# Nanobody variants against the PqqA binding protein

Target, the PqqA binding protein from Pseudomonadota: MGEPRRVAFDHSVPLSIAKYFRFQWEPAQNCHVLLYPEGMVKLPGSAGEIMKRVDGTKSLDSIVEALQSAFPEAPDLRADVVDFLEVAHGNGWIRPANAQ

Starting nanobody, numbered sequentially along the chain: EVQLVESGGGVVQPGGSLRLSCAASGFTFSDYGMSWVRQAPGKGPEWVSSIMPKRGWKYYADSVKGRFTISRDNSKNTLYLQMNSLRPEDTALYYCAREVLEDESDFGKSSQGTLVTVSS

Modelled complex:
Amino acid sequence: MGEPRRVAFDHSVPLSIAKYFRFQWEPAQNCHVLLYPEGMVKLPGSAGEIMKRVDGTKSLDSIVEALQSAFPEAPDLRADVVDFLEVAHGNGWIRPANAQ
Amino acid sequence: EVQLVESGGGVVQPGGSLRLSCAASGFTFSDYGMSWVRQAPGKGPEWVSSIMPKRGWKYYADSVKGRFTISRDNSKNTLYLQMNSLRPEDTALYYCAREVLEDESDFGKSSQGTLVTVSS
Repeated sequence: MGEPRRVAFDHSVPLSIAKYFRFQWEPAQNCHVLLYPEGMVKLPGSAGEIMKRVDGTKSLDSIVEALQSAFPEAPDLRADVVDFLEVAHGNGWIRPANAQ
Repeated sequence: EVQLVESGGGVVQPGGSLRLSCAASGFTFSDYGMSWVRQAPGKGPEWVSSIMPKRGWKYYADSVKGRFTISRDNSKNTLYLQMNSLRPEDTALYYCAREVLEDESDFGKSSQGTLVTVSS
């Protein structure tokens, strides 16, 4: 089992879920998941909330704003959102616009 | 080897409190989000709460919000769940889980959980 790999990207460009994956709620797991041909990734709690906003129209900066508005009692959540989305990028779950 | 060892469960009256601990080893604890999950007898797993690794963003299931508090101490590789105002419906086996960032189908098998029983 390897450690998570984080790959940075421009925080101002829109993000989308890579076409290889299907994001959905999974009742049997009681959480959101990313489905792909060989399996699934469980996205419980905050991970699911972040990925719900990766809709092809929002940048990381916009996602943070939307989450801060939706969860006004949360602490400054930017560092956690950056960390999660950089891992998601390194895993190929998301695709930033203008990605090579 | 990834290991998660839960403790702190027990029998408590309705309205009581318990604090659960989850000791982690075999991975870089500070790199992972962590969750508490519970499973009542004869039911499927129910996610309870999560905490993110960098600033500790916390999220709770509606059924426990306002009563339970998740926290972590990265220097001790330990996750906590403070449970207040306990109800009979909180009775379950509680276990911690590393939030899966890859397809790690064996992750949940490394823990036994800690039993919480709320009864008068």

All structures and outcomes described here were predicted by computation, and none was tested experimentally.

Round 1. F107W replaced the binder's Phe107, which had no steady contact with the target. The modelled interface improved, and the mutation was carried forward. Trp107 hydrogen-bonded to target Gln29 and lay against Cys31, Lys42 and Pro44, while binder Val100 gained contacts with target Phe84 and Trp93. The larger indole probably reached a surface that phenylalanine could not, and it also supplied a hydrogen-bond donor.

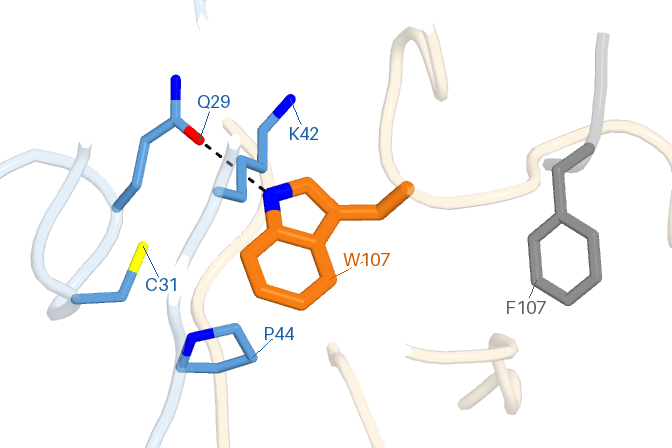
F107W, with the old binder laid onto the new pose, showing the old side chain in gray, the new in orange and target Gln29, Cys31, Lys42 and Pro44 in blue. Dashes in these pictures mark polar contacts in a single prediction; some don't hold up in repeat predictions, and the text doesn't count them.

Round 2. R55D reversed the charge of binder Arg55, which touched target Ala79 and made a backbone hydrogen bond to Asp80. The predicted loss was large, and Arg55 was retained. The variant could not be placed reliably on the target, plausibly because the new carboxylate was repelled by target Asp80 and nearby acidic residues.

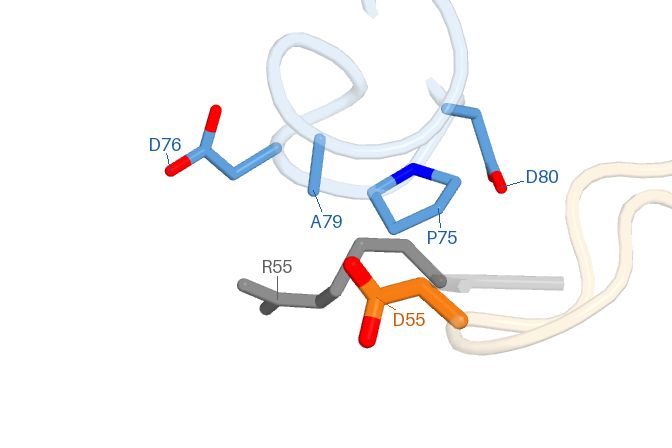
R55D laid onto the earlier design's pose, with target Pro75, Asp76, Ala79 and Asp80.

Round 3. Binder Glu102, which only grazed target Tyr36, Asn91 and Trp93, was changed by E102K. The prediction was essentially unchanged, and the mutation was not kept. Lys102 rested against target Tyr36 and Val41, but to no evident benefit, suggesting that the sign of the charge mattered little here.

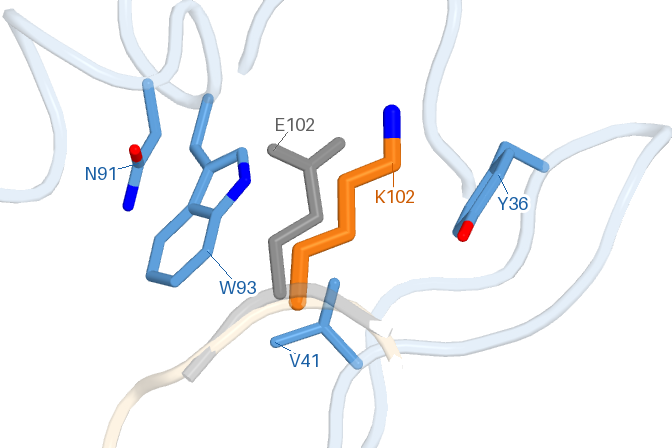
E102K beside target Tyr36, Val41, Asn91 and Trp93.

Round 4. W57Y altered binder Trp57, which sat among target Ser46, Ile50, Leu67, Phe71 and Leu77 and hydrogen-bonded to Asp80 through its backbone. The modelled interface deteriorated sharply, so tryptophan stayed. No dependable binding pose emerged. Tyrosine is smaller and may have brought its hydroxyl into a largely hydrophobic pocket.

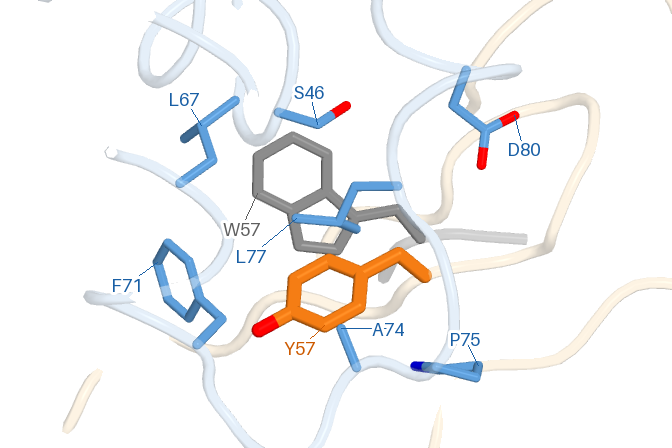
W57Y with target residues including Ser46, Leu67, Phe71 and Leu77.

Round 5. W57Q substituted glutamine for the same tryptophan, with its contacts to target Ile50, Leu67, Phe71 and Leu77. This variant was expected to be a much weaker binder and was set aside. Its position on the target was uncertain, but a flexible, polar amide would probably be a poor replacement for a broad ring among nonpolar side chains.

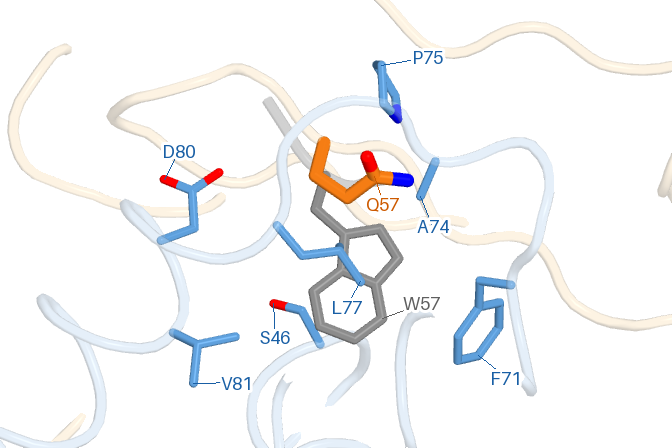
W57Q with target residues including Ser46, Phe71, Leu77 and Asp80.

Round 6. D31R changed binder Asp31, which lay near the like charge of target Glu3 and made a backbone hydrogen bond to Arg6. There was no clear predicted gain or loss, and the best design so far stood. Arg31 kept the backbone bond and formed a salt bridge with target Glu3, but now placed a positive charge near Arg6. With opposite target charges so close together, one repulsion appeared to have been traded for another.

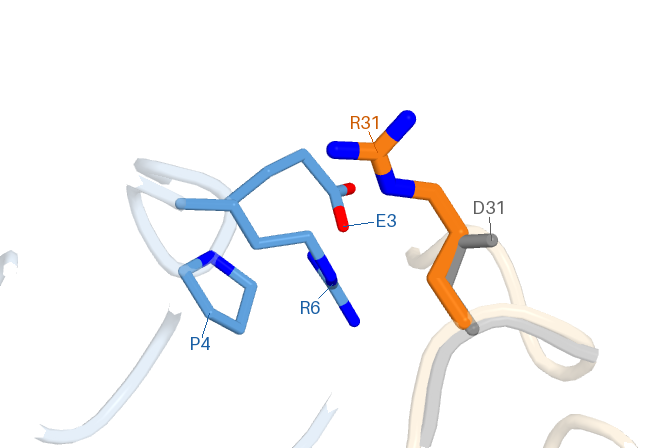
D31R beside target Glu3, Pro4 and Arg6.

Round 7. G56H added a side chain to binder Gly56, whose backbone hydrogen-bonded to target Asp80. The modelled interface held level, and glycine was kept. His56 made the same bond and no further contact, which suggested that this position contributed through its main chain.

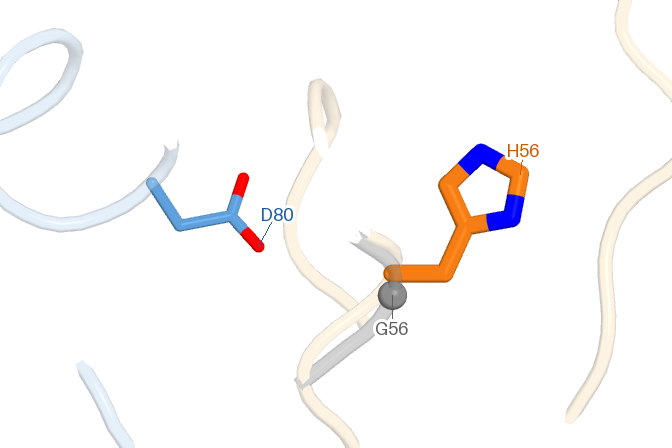
G56H next to target Asp80.

Round 8. G56P put proline in place of the same Asp80-contacting glycine of the binder. A large predicted loss followed, and the mutation was dropped. The complex could not be modelled with confidence. Unlike glycine and histidine, proline has no backbone NH to donate to target Asp80, and its ring may also have distorted the loop.

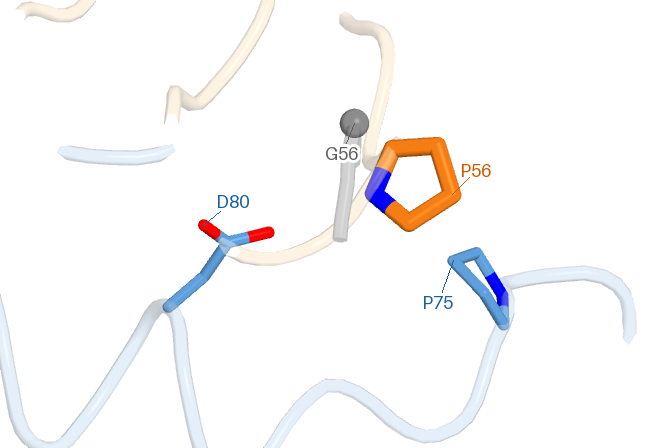
G56P laid onto the earlier design's pose, with target Pro75 and Asp80.

Round 9. E104G+W107F changed binder Glu104, which brushed target Lys42, and binder Trp107, which engaged target Gln29, Cys31, Lys42 and Pro44. The modelled interface deteriorated, and neither mutation was kept. Gly104 had no lasting contact, Phe107 scarcely reached target Lys42, and binder Val100 parted from target Phe84. Reversal of the round 1 mutation was the likely cause, although the effect of E104G was not tested separately.

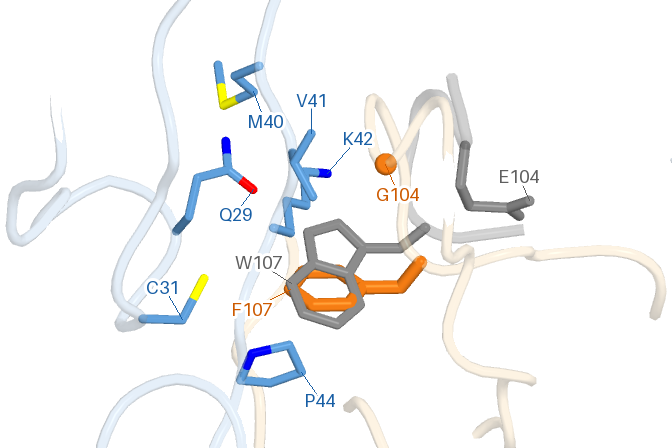
E104G+W107F with target residues including Gln29, Cys31, Lys42 and Pro44.

Round 10. W107L placed leucine where binder Trp107 hydrogen-bonded to target Gln29 and covered Cys31, Lys42 and Pro44. The variant was expected to be a weaker binder than the best design so far and was discarded. Leu107 did not settle against the target, and binder Val100 lost target Phe84 and Trp93, though binder Leu101 picked up target Val87. Like phenylalanine, leucine apparently lacked the reach and the hydrogen-bond donor suited to this patch.

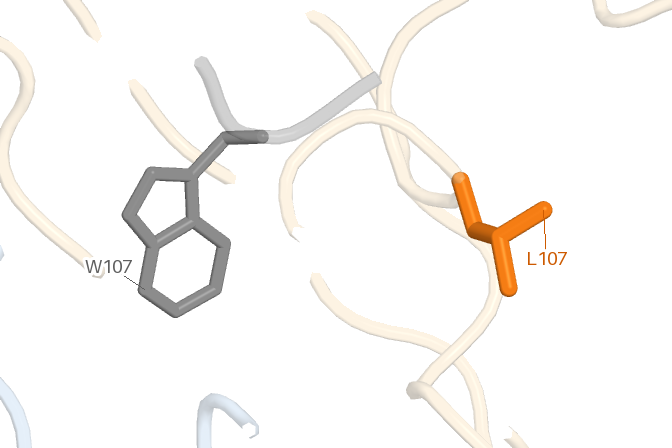
W107L, with the old binder laid onto the new pose and no target residue near enough to draw.

Round 11. W57F introduced phenylalanine where binder Trp57 met target Ser46, Ile50, Leu67, Phe71 and Leu77. The result was a large predicted loss, and Trp57 remained. Phe57 preserved most of those contacts and the backbone bond to target Asp80, but no longer reached Ile50. Binder Val100 also left target Phe84 and Trp93, while binder Leu101 gained target Val87 and Trp93. Since even a nonpolar ring fell short, the pocket probably depended on the full size and shape of the indole.

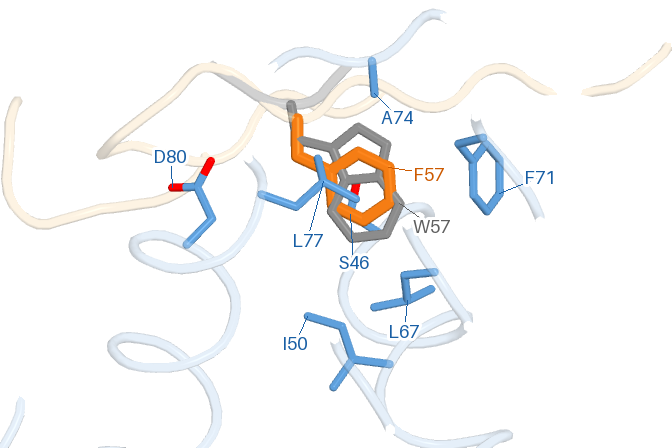
W57F among target residues including Ile50, Leu67, Phe71 and Leu77.

Round 12. Y59Q+L101G replaced binder Tyr59, which touched target Gly45, Ser46, Glu49 and Phe71 and hydrogen-bonded to Glu49, and binder Leu101, which had no consistent contact. The pair gave a predicted gain and entered the best design so far. Gln59 retained target Gly45, Ser46 and Phe71 but lost Glu49, Gly101 skimmed target Trp93, and binder Trp107 now packed against target Gln29. These contacts did not readily explain the gain, and neither mutation could be credited alone.

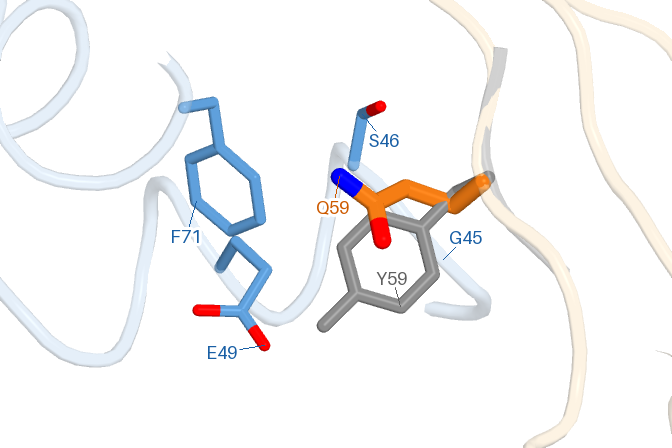
Y59Q beside target Gly45, Ser46, Glu49 and Phe71.

Round 13. W57I exchanged binder Trp57, still seated among target Ser46, Ile50, Leu67, Phe71 and Leu77, for isoleucine. Far weaker binding was predicted, and the mutation was not adopted. No reliable pose was obtained. A short, branched side chain presumably left much of the pocket empty, again suggesting that hydrophobicity alone was insufficient.

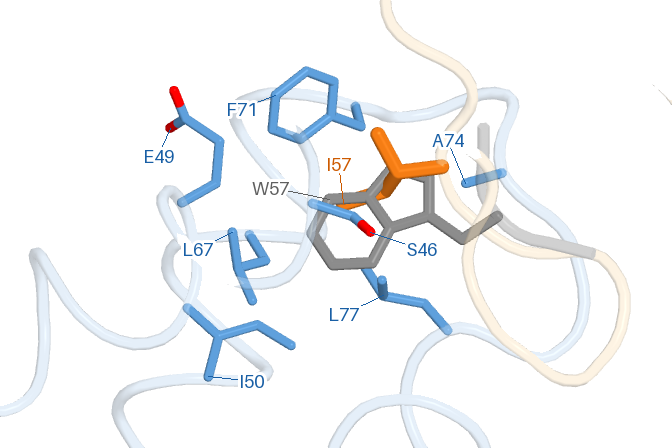
W57I among target residues including Ile50, Leu67, Phe71 and Leu77.

Round 14. D31A shortened binder Asp31, which sat near the negative charge of target Glu3, touched Pro4 and made a backbone bond to Arg6. The modelled interface improved, and alanine was carried forward. Ala31 kept that bond and packed against target Glu3. Binder Thr28 gained hydrogen bonds to the backbone of target Gly2 and packing against Glu3, while binder Tyr32 lost its own bond to Gly2. A small, neutral residue probably avoided both the repulsion of aspartate by target Glu3 and that of arginine by target Arg6.

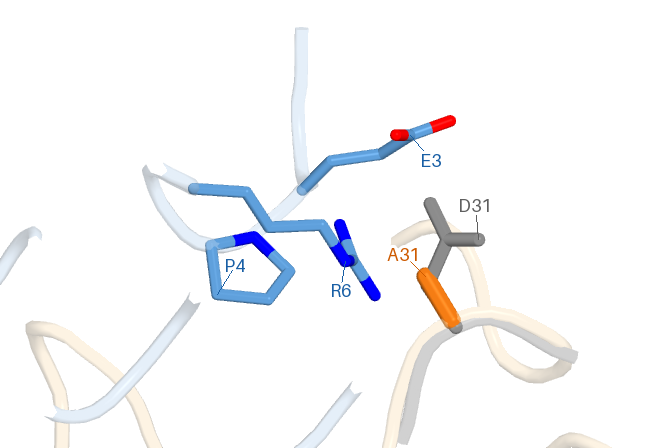
D31A beside target Glu3, Pro4 and Arg6.

Round 15. K54N replaced binder Lys54, which lay along target Ala79, Asp80 and Asp83, made a backbone bond to Asp80 and approached the like charge of Arg6. A loss was predicted, so lysine stayed. Asn54 added a hydrogen bond to target Asp80 but no longer reached Asp83. Binder Met52 also lost target Ile50, and binder Trp57 lost its hold on target Asp80. The long, positive lysine seemingly suited this acidic helix well enough to outweigh the nearby arginine.

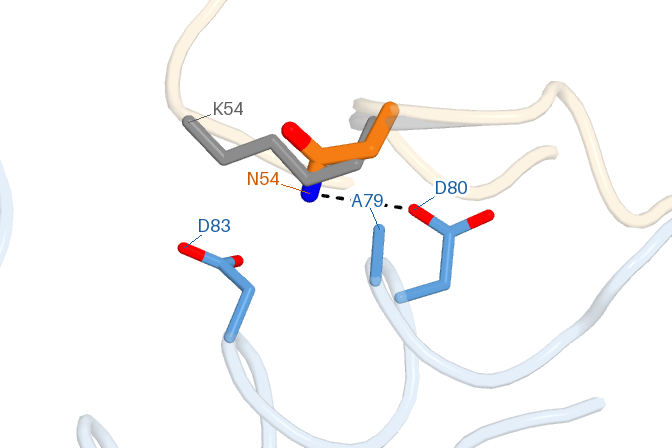
K54N against target Ala79, Asp80 and Asp83.

Round 16. Y32D put aspartate in place of binder Tyr32, which rested on target Glu3 and Pro4. The modelled interface deteriorated, and the mutation was left out. Asp32 made only marginal contact with target Pro4, and the hydrogen bonds of binder Thr28 shifted from target Gly2 to Glu3. Loss of the ring's packing surface was a likely cause, perhaps compounded by a new negative charge near that glutamate.

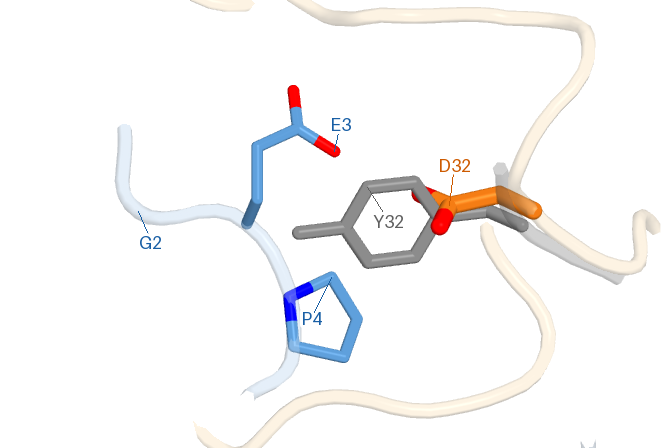
Y32D beside target Gly2, Glu3 and Pro4.

The best design overall carried D31A+Y59Q+L101G+F107W. Its interface was modelled with confidence, and it was expected to be a much stronger binder than the starting nanobody.

Final sequence: EVQLVESGGGVVQPGGSLRLSCAASGFTFSAYGMSWVRQAPGKGPEWVSSIMPKRGWKQYADSVKGRFTISRDNSKNTLYLQMNSLRPEDTALYYCAREVGEDESDWGKSSQGTLVTVSS

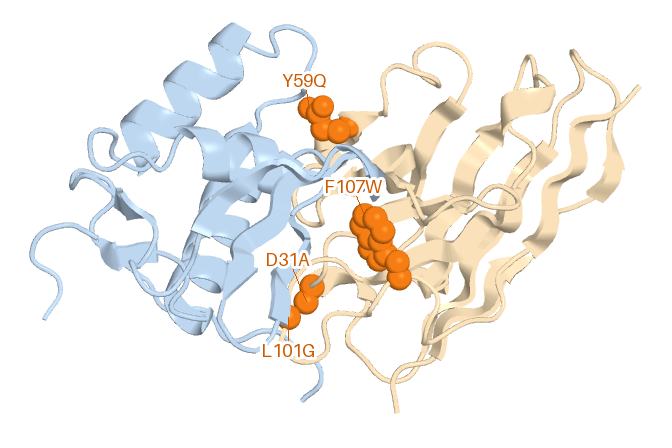
The final complex, with the target in pale blue, the binder in pale orange and the side chains changed by D31A+Y59Q+L101G+F107W as orange spheres.

Taken together, the predictions favored a binder anchored by tryptophans at positions 57 and 107. Trp57 filled the hydrophobic pocket of target Ile50, Leu67, Phe71 and Leu77, and Trp107 covered target Gln29, Cys31, Lys42 and Pro44. Every smaller residue tried at either position fared worse, severely so at 57. Binder Met52 and Val100 added nonpolar contacts around target Phe84 but were not varied, and binder Gln59 and Gly101 were favored as a pair.

The predictions also favored a binder loop at 54–57 that offered backbone hydrogen bonds to target Asp80, with lysine at 54 and arginine at 55 beside the acidic helix. Facing the target's N-terminal segment, they preferred a small, neutral residue at binder position 31 and an aromatic ring at 32. Histidine at 56 and lysine at 102 were tolerated without benefit. The binder changes they disfavored were shrinking either tryptophan, shortening Lys54 to asparagine, and placing proline at 56 or aspartate at 32 or 55.